User: The target is a head decoration protein from Elstera, or possibly one domain of it. Where does this antibody Fv sit on it?

Target: MAKTLTQSAVALQIVHETDAKYCREEASLLRGHAYPAGLILGIVTEDGADKGKFGPHDPTATDGRAAVAAILIYRQYPDDTVPVSGPPVRVAVLRRGPASVTEGSLIRHPSIDTVAEKAAQDADLLATLGIRVLPQA

Starting design: VH: QVQLQQPGAEVVKPGASVRLSCKASGYIDEYGRTNWVKQRPGQGLEWIGNIFPYNGDTNHNEKFKSKATLTADTSSSTAYMQLSSLTSDDSAVYYCARTPFLLYSFPYWGQGTTLTVSS VL: DVQMTQSPASLSVSVGETVTITCRASENIGKAVAWYQQKQGKSPQLLVYAASKLEAGVPSRFSGSGSGTQYSLKINSLQSEDFGSYYCQHAKLSPPTFGSGTKLEIK

Predicted starting complex, target first:
């Protein structure tokens, strides 16, 4: 049986942004991960070569990425991946509000999978970044 | 709910190479990784390496870097591990297992291939 | 490499008892810990991931806990189908390592 592949979304659904130049930043990505649009990101705070780079938000991380820091706006081409080797990858991220995004366009860490856990993360995004998550339509 | 299919057994001679397969079916997390795990009789579990099938990136346990070559064929949803220069120490059950996107755990396992290296 | 020191190596207990298996990591692994059950002749089955998240379909008598370097798997009110071997694992740093295992035998 052949598997069916669905092309990932091109971009995060941003419903409202006070000022895109203020809310968005250019960021450098950790290599060796997949980066679909809407992925919630953390920032590496651990000293070393990767300090200041963004990677997937991960509640189990020890390098600083356990704290939410941004949301990825655009998928990575050609295949959403950033291979382990290659030139630096710089991308646009939604770094701060006032902004609103749709829940359906967010990609959370899979361990955040209950209604209560998702609600807590949404509250954290609002409190930490000023980004409001709107209910799925 | 991916299912992983492995051949049940392989018998090979010392010094030969063998290519073990792991075919995925059902819902496949396209950003997940396929891992390979060795277990000798009565022993614990030993990670060999993994492959990110979408772009072919691999990671190896240094112990197995010269022993194991990992590849994947996305058109057939099949991952492969080639073991070279086989010795009796390579006789074991070899599992494939999938790690979903962004997780570190192995929720999906094949049934294992029993490799016997025998003259 | 991160070493996962698992204890005890074996345990003989009665149905209905509560069992705790522990794993110590040689460095902080940030709750990137999984627990597996392996019955003789079968592949491992995931019980707990992210230190404390229960895998779908796993009975609620299983629970995981811990942080930093110390992690535990607890089995409340042990059932006869719970015998087998148990392994902890980290997979965050390369190479992922498994604990040496705990063989759980029911009296």
């Amino acid at each position: 049986m052949a598997k069916t592949l669905t092309q990932s979304a091109v971009a995060l659904q941003i419903v409202h942004e006070t000022d895109a130049k203020y809310c968005r930043e250019e960021a450098s990505l950790l290599r060796g991960h997949a980066y679909p649009a809407g992925l919630i990101l953390g920032i590496v705070t651990e000293d070393g070569a990767d300090k200041g780079k963004f990677g997937p938000h991960d509640p189990t991380a020890t390098d600083g990425r356990a704290a939410v820091a941004a949301i990825l706006i655009y998928r990575q081409y050609p295949d959403d991946t950033v291979p382990v080797s290659g030139p630096p990858v710089r991308v646009a991220v939604l770094r701060r509000g006032p902004a609103s995004v749709t829940e359906g366009s967010l990609i959370r860490h899979p361990s955040i999978d209950t209604v209560a856990e998702k609600a807590a993360q949404d509250a954290d995004l609002l409190a930490t970044l000023g980004i409001r998550v709107l209910p799925q339509a | 709910q991916v299912q992983l299919q492995q051949p049940g057994a392989e018998v090979v001679k010392p010094g030969a190479s063998v290519r073990l397969s792991c075919k995925a079916s059902g819902y496949i997390d396209e950003y997940g990784r396929t891992n390979w795990v060795k277990q000798r009789p009565g022993q614990g579990l030993e990670w060999i390496g993994n492959i990110f099938p979408y772009n072919g990136d691999t990671n190896h346990n240094e112990k197995f870097k010269s022993k194991a070559t990992l590849t994947a064929d996305t058109s057939s949803s099949t991952a492969y591990m080639q073991l070279s220069s086989l010795t009796s120490d390579d006789s074991a059950v070899y599992y494939c297992a999938r790690t979903p996107f962004l997780l570190y755990s192995f929720p999906y396992w094949g049934q294992g291939t029993t490799l016997t290296v025998s003259s | 490499d991160v070493q996962m020191t698992q204890s005890p190596a074996s345990l003989s207990v009665s149905v209905g008892e509560t069992v705790t298996i522990t794993c110590r990591a040689s460095e902080n692994i940030g709750k990137a810990v999984a627990w597996y059950q392996q019955k003789q002749g079968k592949s491992p089955q995931l019980l707990v991931y992210a230190a404390s998240k229960l895998e779908a379909g796993v009975p609620s008598r299983f629970s995981g806990s811990g942080s930093g370097t110390q992690y535990s798997l607890k089995i409340n009110s042990l059932q006869s189908e719970d015998f087998g071997s148990y392994y902890c694992q980290h997979a965050k740093l390369s190479p992922p390592t498994f604990g040496s295992g705990t063989k759980l035998e029911i009296k």

Expert: Mostly on target loops, around Ala34 and Pro36, Asp58 to Thr62, Asp79 to Val84, and His109 to Asp113. Numbering is sequential along each chain. The structures and outcomes are all predictions, with no binding measurements behind them.

User: Does VH Y31F, in CDR-H1, tighten binding?

Expert: No, predicted binding is weaker. Phenylalanine still rests against target Ala34, Pro36 and Asp80, but lacks the hydroxyl for hydrogen bonding to Asp80, which probably explains the cost.

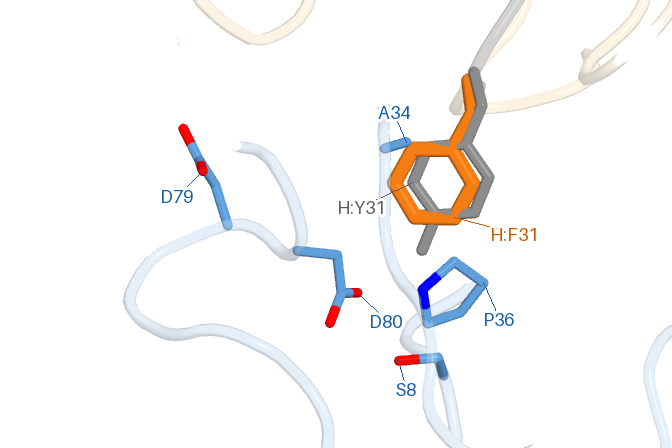
VH Y31F near Ala34, Pro36 and Asp80, with the old side chain gray, the new one orange and target residues blue. The close-ups each come from a single predicted structure, whose polar contacts are dashed; the discussion ignores those that don't recur across predictions.

User: Is binding diminished by VL A32H, in CDR-L1?

Expert: Yes, sharply, in the prediction. Alanine only grazes target Thr60, while histidine packs against it and forms a hydrogen bond. However, VH Arg33 loses its bond to the target Gly32 backbone, suggesting that the added bulk shifts the antibody.

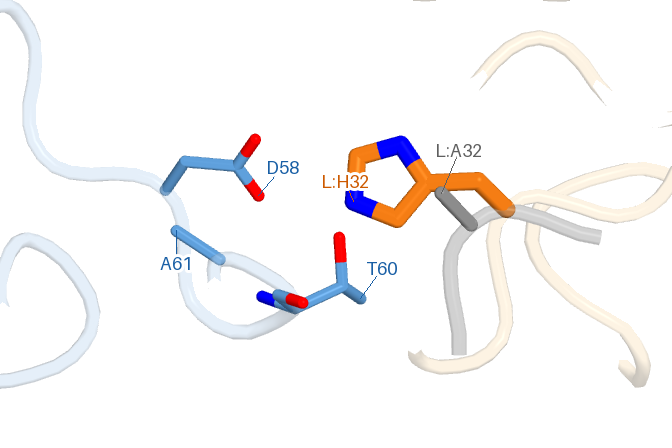
VL A32H beside target Asp58, Thr60 and Ala61.

User: Is VL A50V, in CDR-L2, harmful or helpful?

Expert: Neither, as modelled. Valine meets target Thr60 more fully than alanine does, but VL Lys31 loses its contact there, perhaps an even trade. Alanine stays.

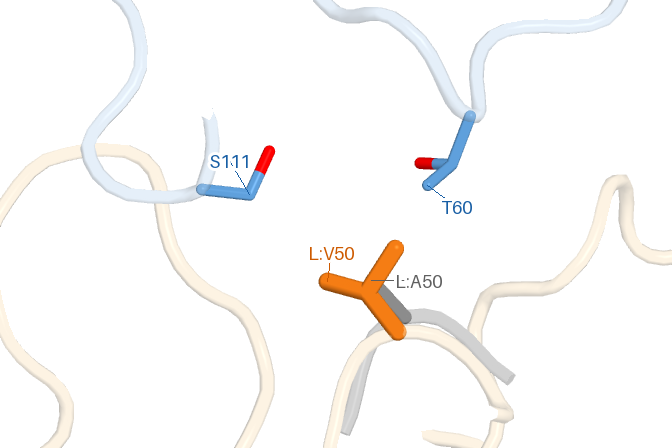
VL A50V with target Thr60 and Ser111.

User: Does combining VH Y31N with N55H, in CDR-H2, give tighter binding?

Expert: No, computed binding is much weaker. Asn31 keeps target Ala34 but loses Pro36 and Asp80. His55 touches target Thr81 without asparagine's hydrogen bond, and VL Lys31 leaves target Thr60. Either substitution, or both, could be responsible.

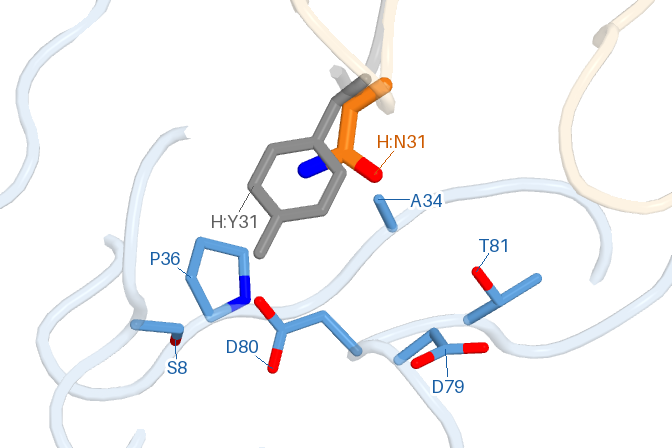
VH Y31N near target Ala34, Pro36 and Asp80.

User: Does VL K92V, in CDR-L3, diminish binding?

Expert: Yes, a large loss is predicted. Lysine hydrogen bonds to the target Thr60 backbone and lies against Ala61. Short, branched valine may be unable to replace it, but this variant's placement is too uncertain to tell.

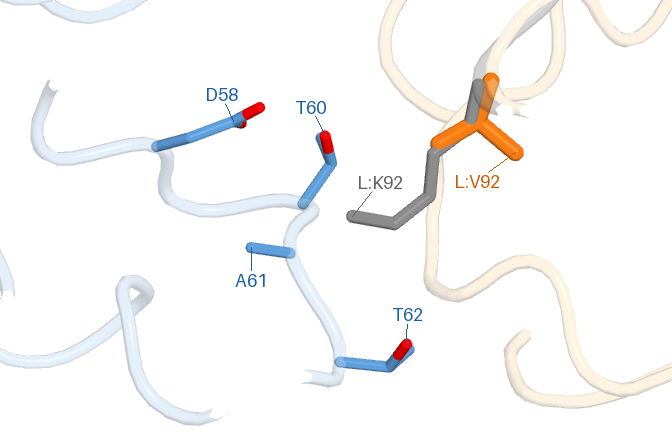
VL K92V beside target Thr60 and Ala61.

User: Does VL G30E, in CDR-L1, hurt or help?

Expert: It is expected to hurt badly. Glycine skims target Thr60 and Thr62, where a long, charged side chain may not fit. No reliable bound arrangement emerges to check that idea.

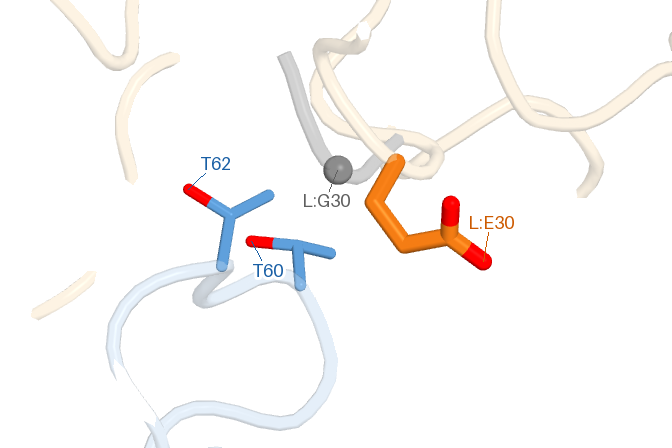
VL G30E with target Thr60 and Thr62.

User: Does the CDR-H3 variant VH Y104H bind more tightly?

Expert: Yes, it is predicted to, and becomes the best design so far. Histidine keeps tyrosine's hydrogen bond to target Asp58 while giving up the packing. A smaller polar ring may suit that carboxylate better.

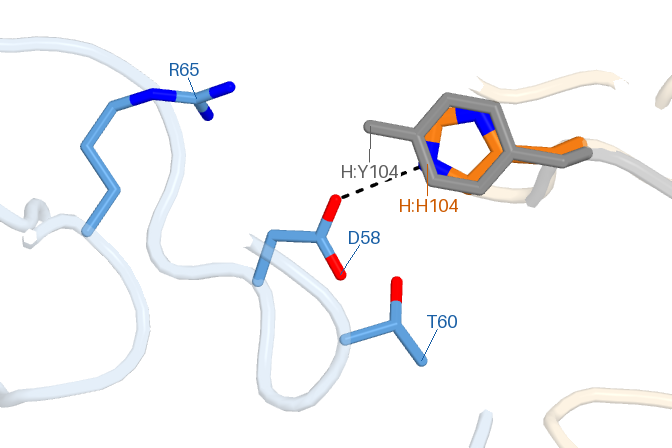
VH Y104H near target Asp58, Thr60 and Arg65.

User: On that background, is binding diminished by VL K31S, in CDR-L1?

Expert: No, modelled binding is about the same, so lysine stays. Its packing against target Thr60 gives way to serine's faint contact with Pro59 and Thr60, while VH Tyr54 picks up target Asp79 and Thr81.

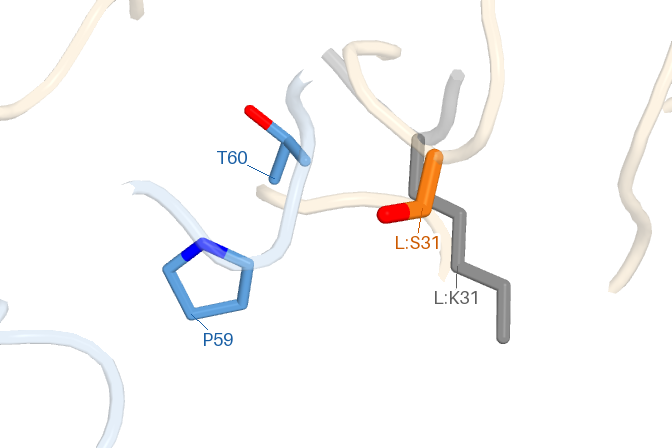
VL K31S beside target Pro59 and Thr60.

User: Is VH N55T harmful or helpful?

Expert: Harmful, by prediction. Threonine touches target Thr81 but loses asparagine's hydrogen bond, as histidine does, so the amide's geometry seems to matter. VH Leu102 also loses target Leu39, and VL Lys31 loses target Thr60.

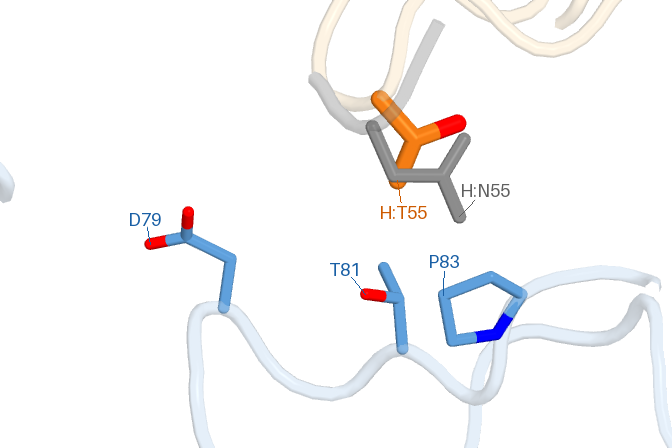
VH N55T with target Asp79, Thr81 and Pro83.

User: Does VH I28V, in CDR-H1, strengthen binding?

Expert: No, computed binding is essentially unchanged, and isoleucine stays. Its marginal contact with target Lys3 disappears with the shorter valine. Elsewhere, VH Tyr54 gains target Asp79 and Thr81, while VL Lys92 loses target Ala61.

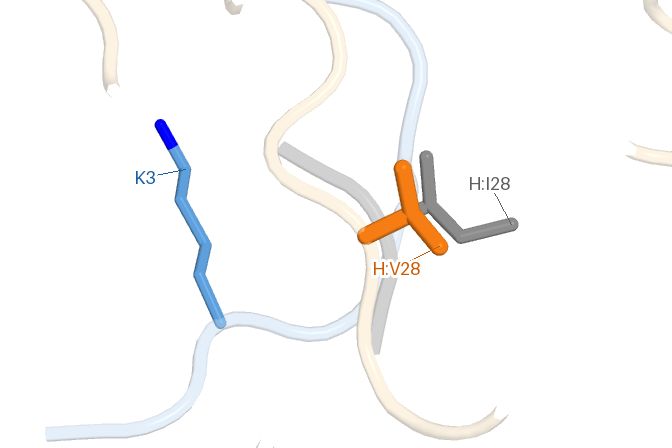
VH I28V near target Lys3.

User: Is binding diminished by VH F52Y, in CDR-H2?

Expert: No, it is predicted to hold level. Either ring lies against target Thr81, and the hydroxyl adds no bond here. Phenylalanine is retained.

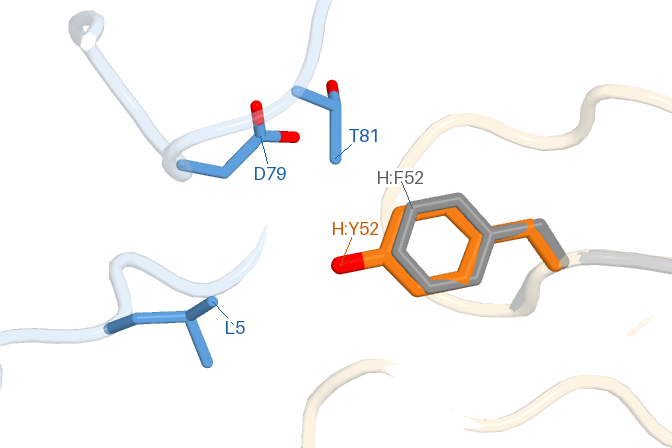
VH F52Y with target Leu5, Asp79 and Thr81.

User: Is VH L102V, in CDR-H3, harmful or helpful?

Expert: Very harmful, as modelled. Leucine nestles among target Leu39, Pro56, His109 and Pro110, and its backbone hydrogen bonds to His109. Valine is probably too short to fill that space, though the variant cannot be placed reliably.

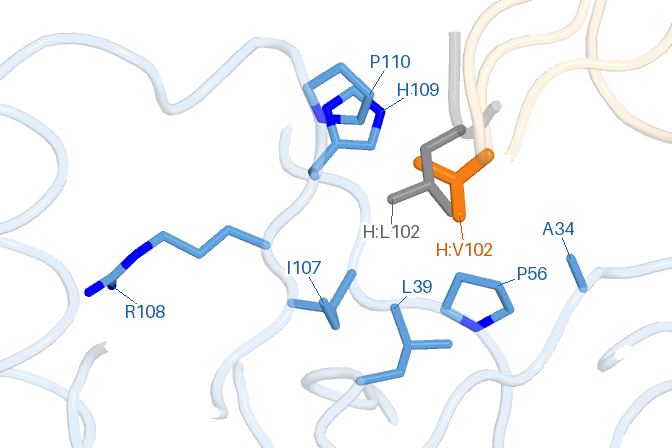
VH L102V among target Leu39, Pro56, His109 and Pro110.

User: Does VH Y54K, in CDR-H2, bind more tightly than the best design so far?

Expert: Yes, predicted binding improves, and the substitution is kept. Tyrosine at this stage leans on target Leu5, whereas lysine lies along Asp79 and Thr81. VH Phe52 gains packing with target Ala34, and VH Asn55 with Thr81. Positive charge plausibly suits this acidic loop, although no salt bridge appears.

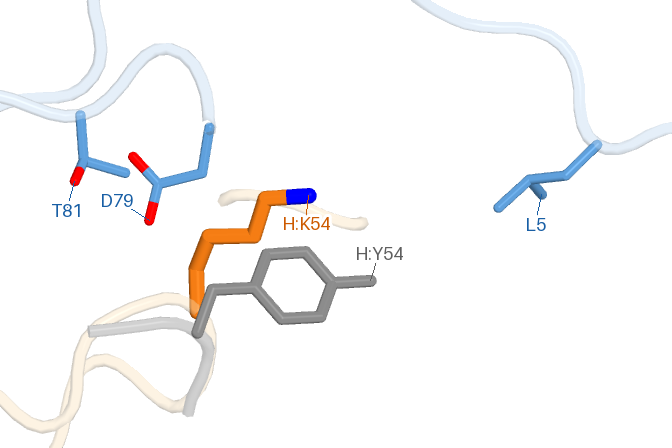
VH Y54K near target Leu5, Asp79 and Thr81.

User: Is binding diminished by pairing VH P100K, in CDR-H3, with VL P96S, in CDR-L3?

Expert: No, it is predicted to be enhanced, and both carry forward. Neither position steadily contacts the target, before or after. VH Leu103 gains target His109 and VL Lys31 forms a backbone-to-backbone hydrogen bond with target Thr60, while VH His104 loses its bond to Asp58. Removing the prolines may let the loops settle differently, but their contributions cannot be separated.

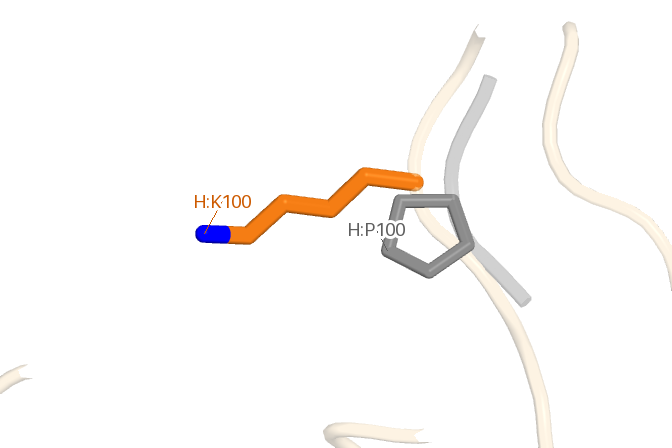
VH P100K, with no target residue close enough to draw.

User: Are VH F101W and L102Q together harmful or helpful?

Expert: Harmful, the prediction suggests. Tryptophan keeps phenylalanine's contacts with target Ala34, Pro36 and Leu39 and adds Ile107. Glutamine holds target His109 and Pro110 but loses Leu39 and Pro56, and VH Phe52 loses Ala34. A polar amide may suit that nonpolar patch poorly, though tryptophan could share the blame.

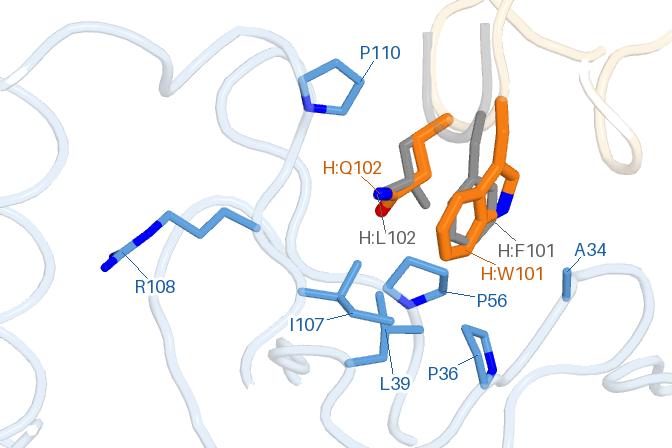
VH F101W and L102Q among target Ala34, Leu39, Pro56 and Ile107.

User: Does VH Y31H with F52Y tighten binding?

Expert: No, expected binding hardly changes, and neither is kept. His31 retains target Ala34 but loses Pro36 and Asp80, and VH Arg33, Lys54 and Asp57 also shed contacts. Tyr52 now hydrogen bonds to target Thr81 while leaving Ala34, and that bond may compensate.

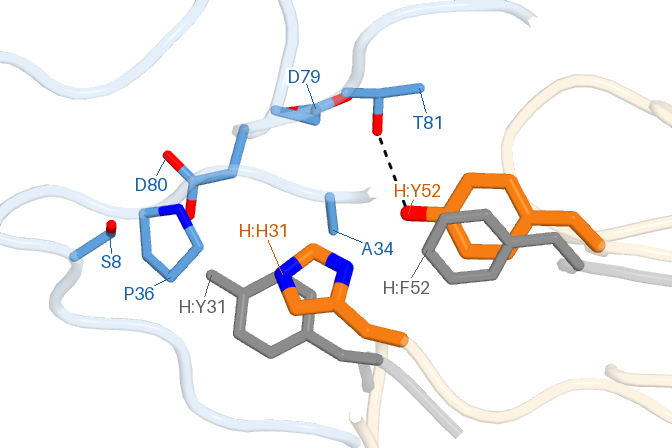
VH Y31H and F52Y near target Ala34, Pro36, Asp80 and Thr81.

User: Is binding diminished by VL I29R, in CDR-L1?

Expert: No, computed binding is much the same, so isoleucine stays. It just brushes target Thr60 and Thr62, and arginine brushes only Thr62, so neither seems to contribute much directly.

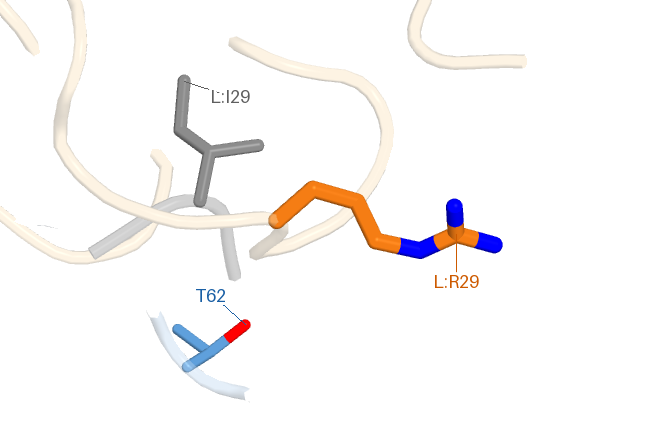
VL I29R beside target Thr62.

User: Which design is best overall?

Expert: The one carrying VH Y54K, P100K and Y104H with VL P96S. It is predicted to bind far better than the start, with a confidently modelled interface.

Final design: VH: QVQLQQPGAEVVKPGASVRLSCKASGYIDEYGRTNWVKQRPGQGLEWIGNIFPKNGDTNHNEKFKSKATLTADTSSSTAYMQLSSLTSDDSAVYYCARTKFLLHSFPYWGQGTTLTVSS VL: DVQMTQSPASLSVSVGETVTITCRASENIGKAVAWYQQKQGKSPQLLVYAASKLEAGVPSRFSGSGSGTQYSLKINSLQSEDFGSYYCQHAKLSPSTFGSGTKLEIK

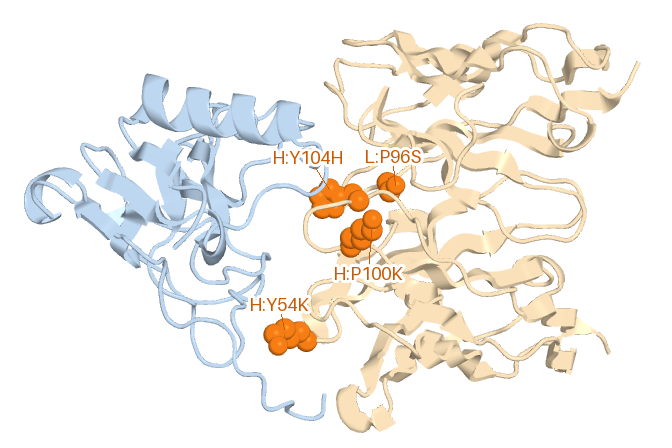
The final complex, with the target pale blue, the binder pale orange and side chains that differ from the start as orange spheres.

User: What does this target want from a binder?

Expert: The predictions favor a hydrophobic CDR-H3 center: VH Phe101 against target Ala34, Pro36 and Leu39, and VH Leu102 and Leu103 against target His109 and Pro110, with Leu102 also reaching Leu39 and Pro56.

Along the target's Asp79 to Val84 loop, they favor hydrogen bonding from VH Tyr31, Asn55 and Asp57, with lysine at VH 54. They also prefer histidine at VH 104 and the joint replacement of the prolines at VH 100 and VL 96. VL Lys53 forms salt bridges with target Asp113 and Glu117, though no variant tests it.

Near target Thr60, they favor keeping VL Gly30 and Ala32 small and retaining VL Lys92, although its contacts do not persist in the final design. They argue against shortening VH Leu102, giving up the VH Tyr31 or Asn55 hydrogen bonds without compensation, or crowding the Thr60 loop.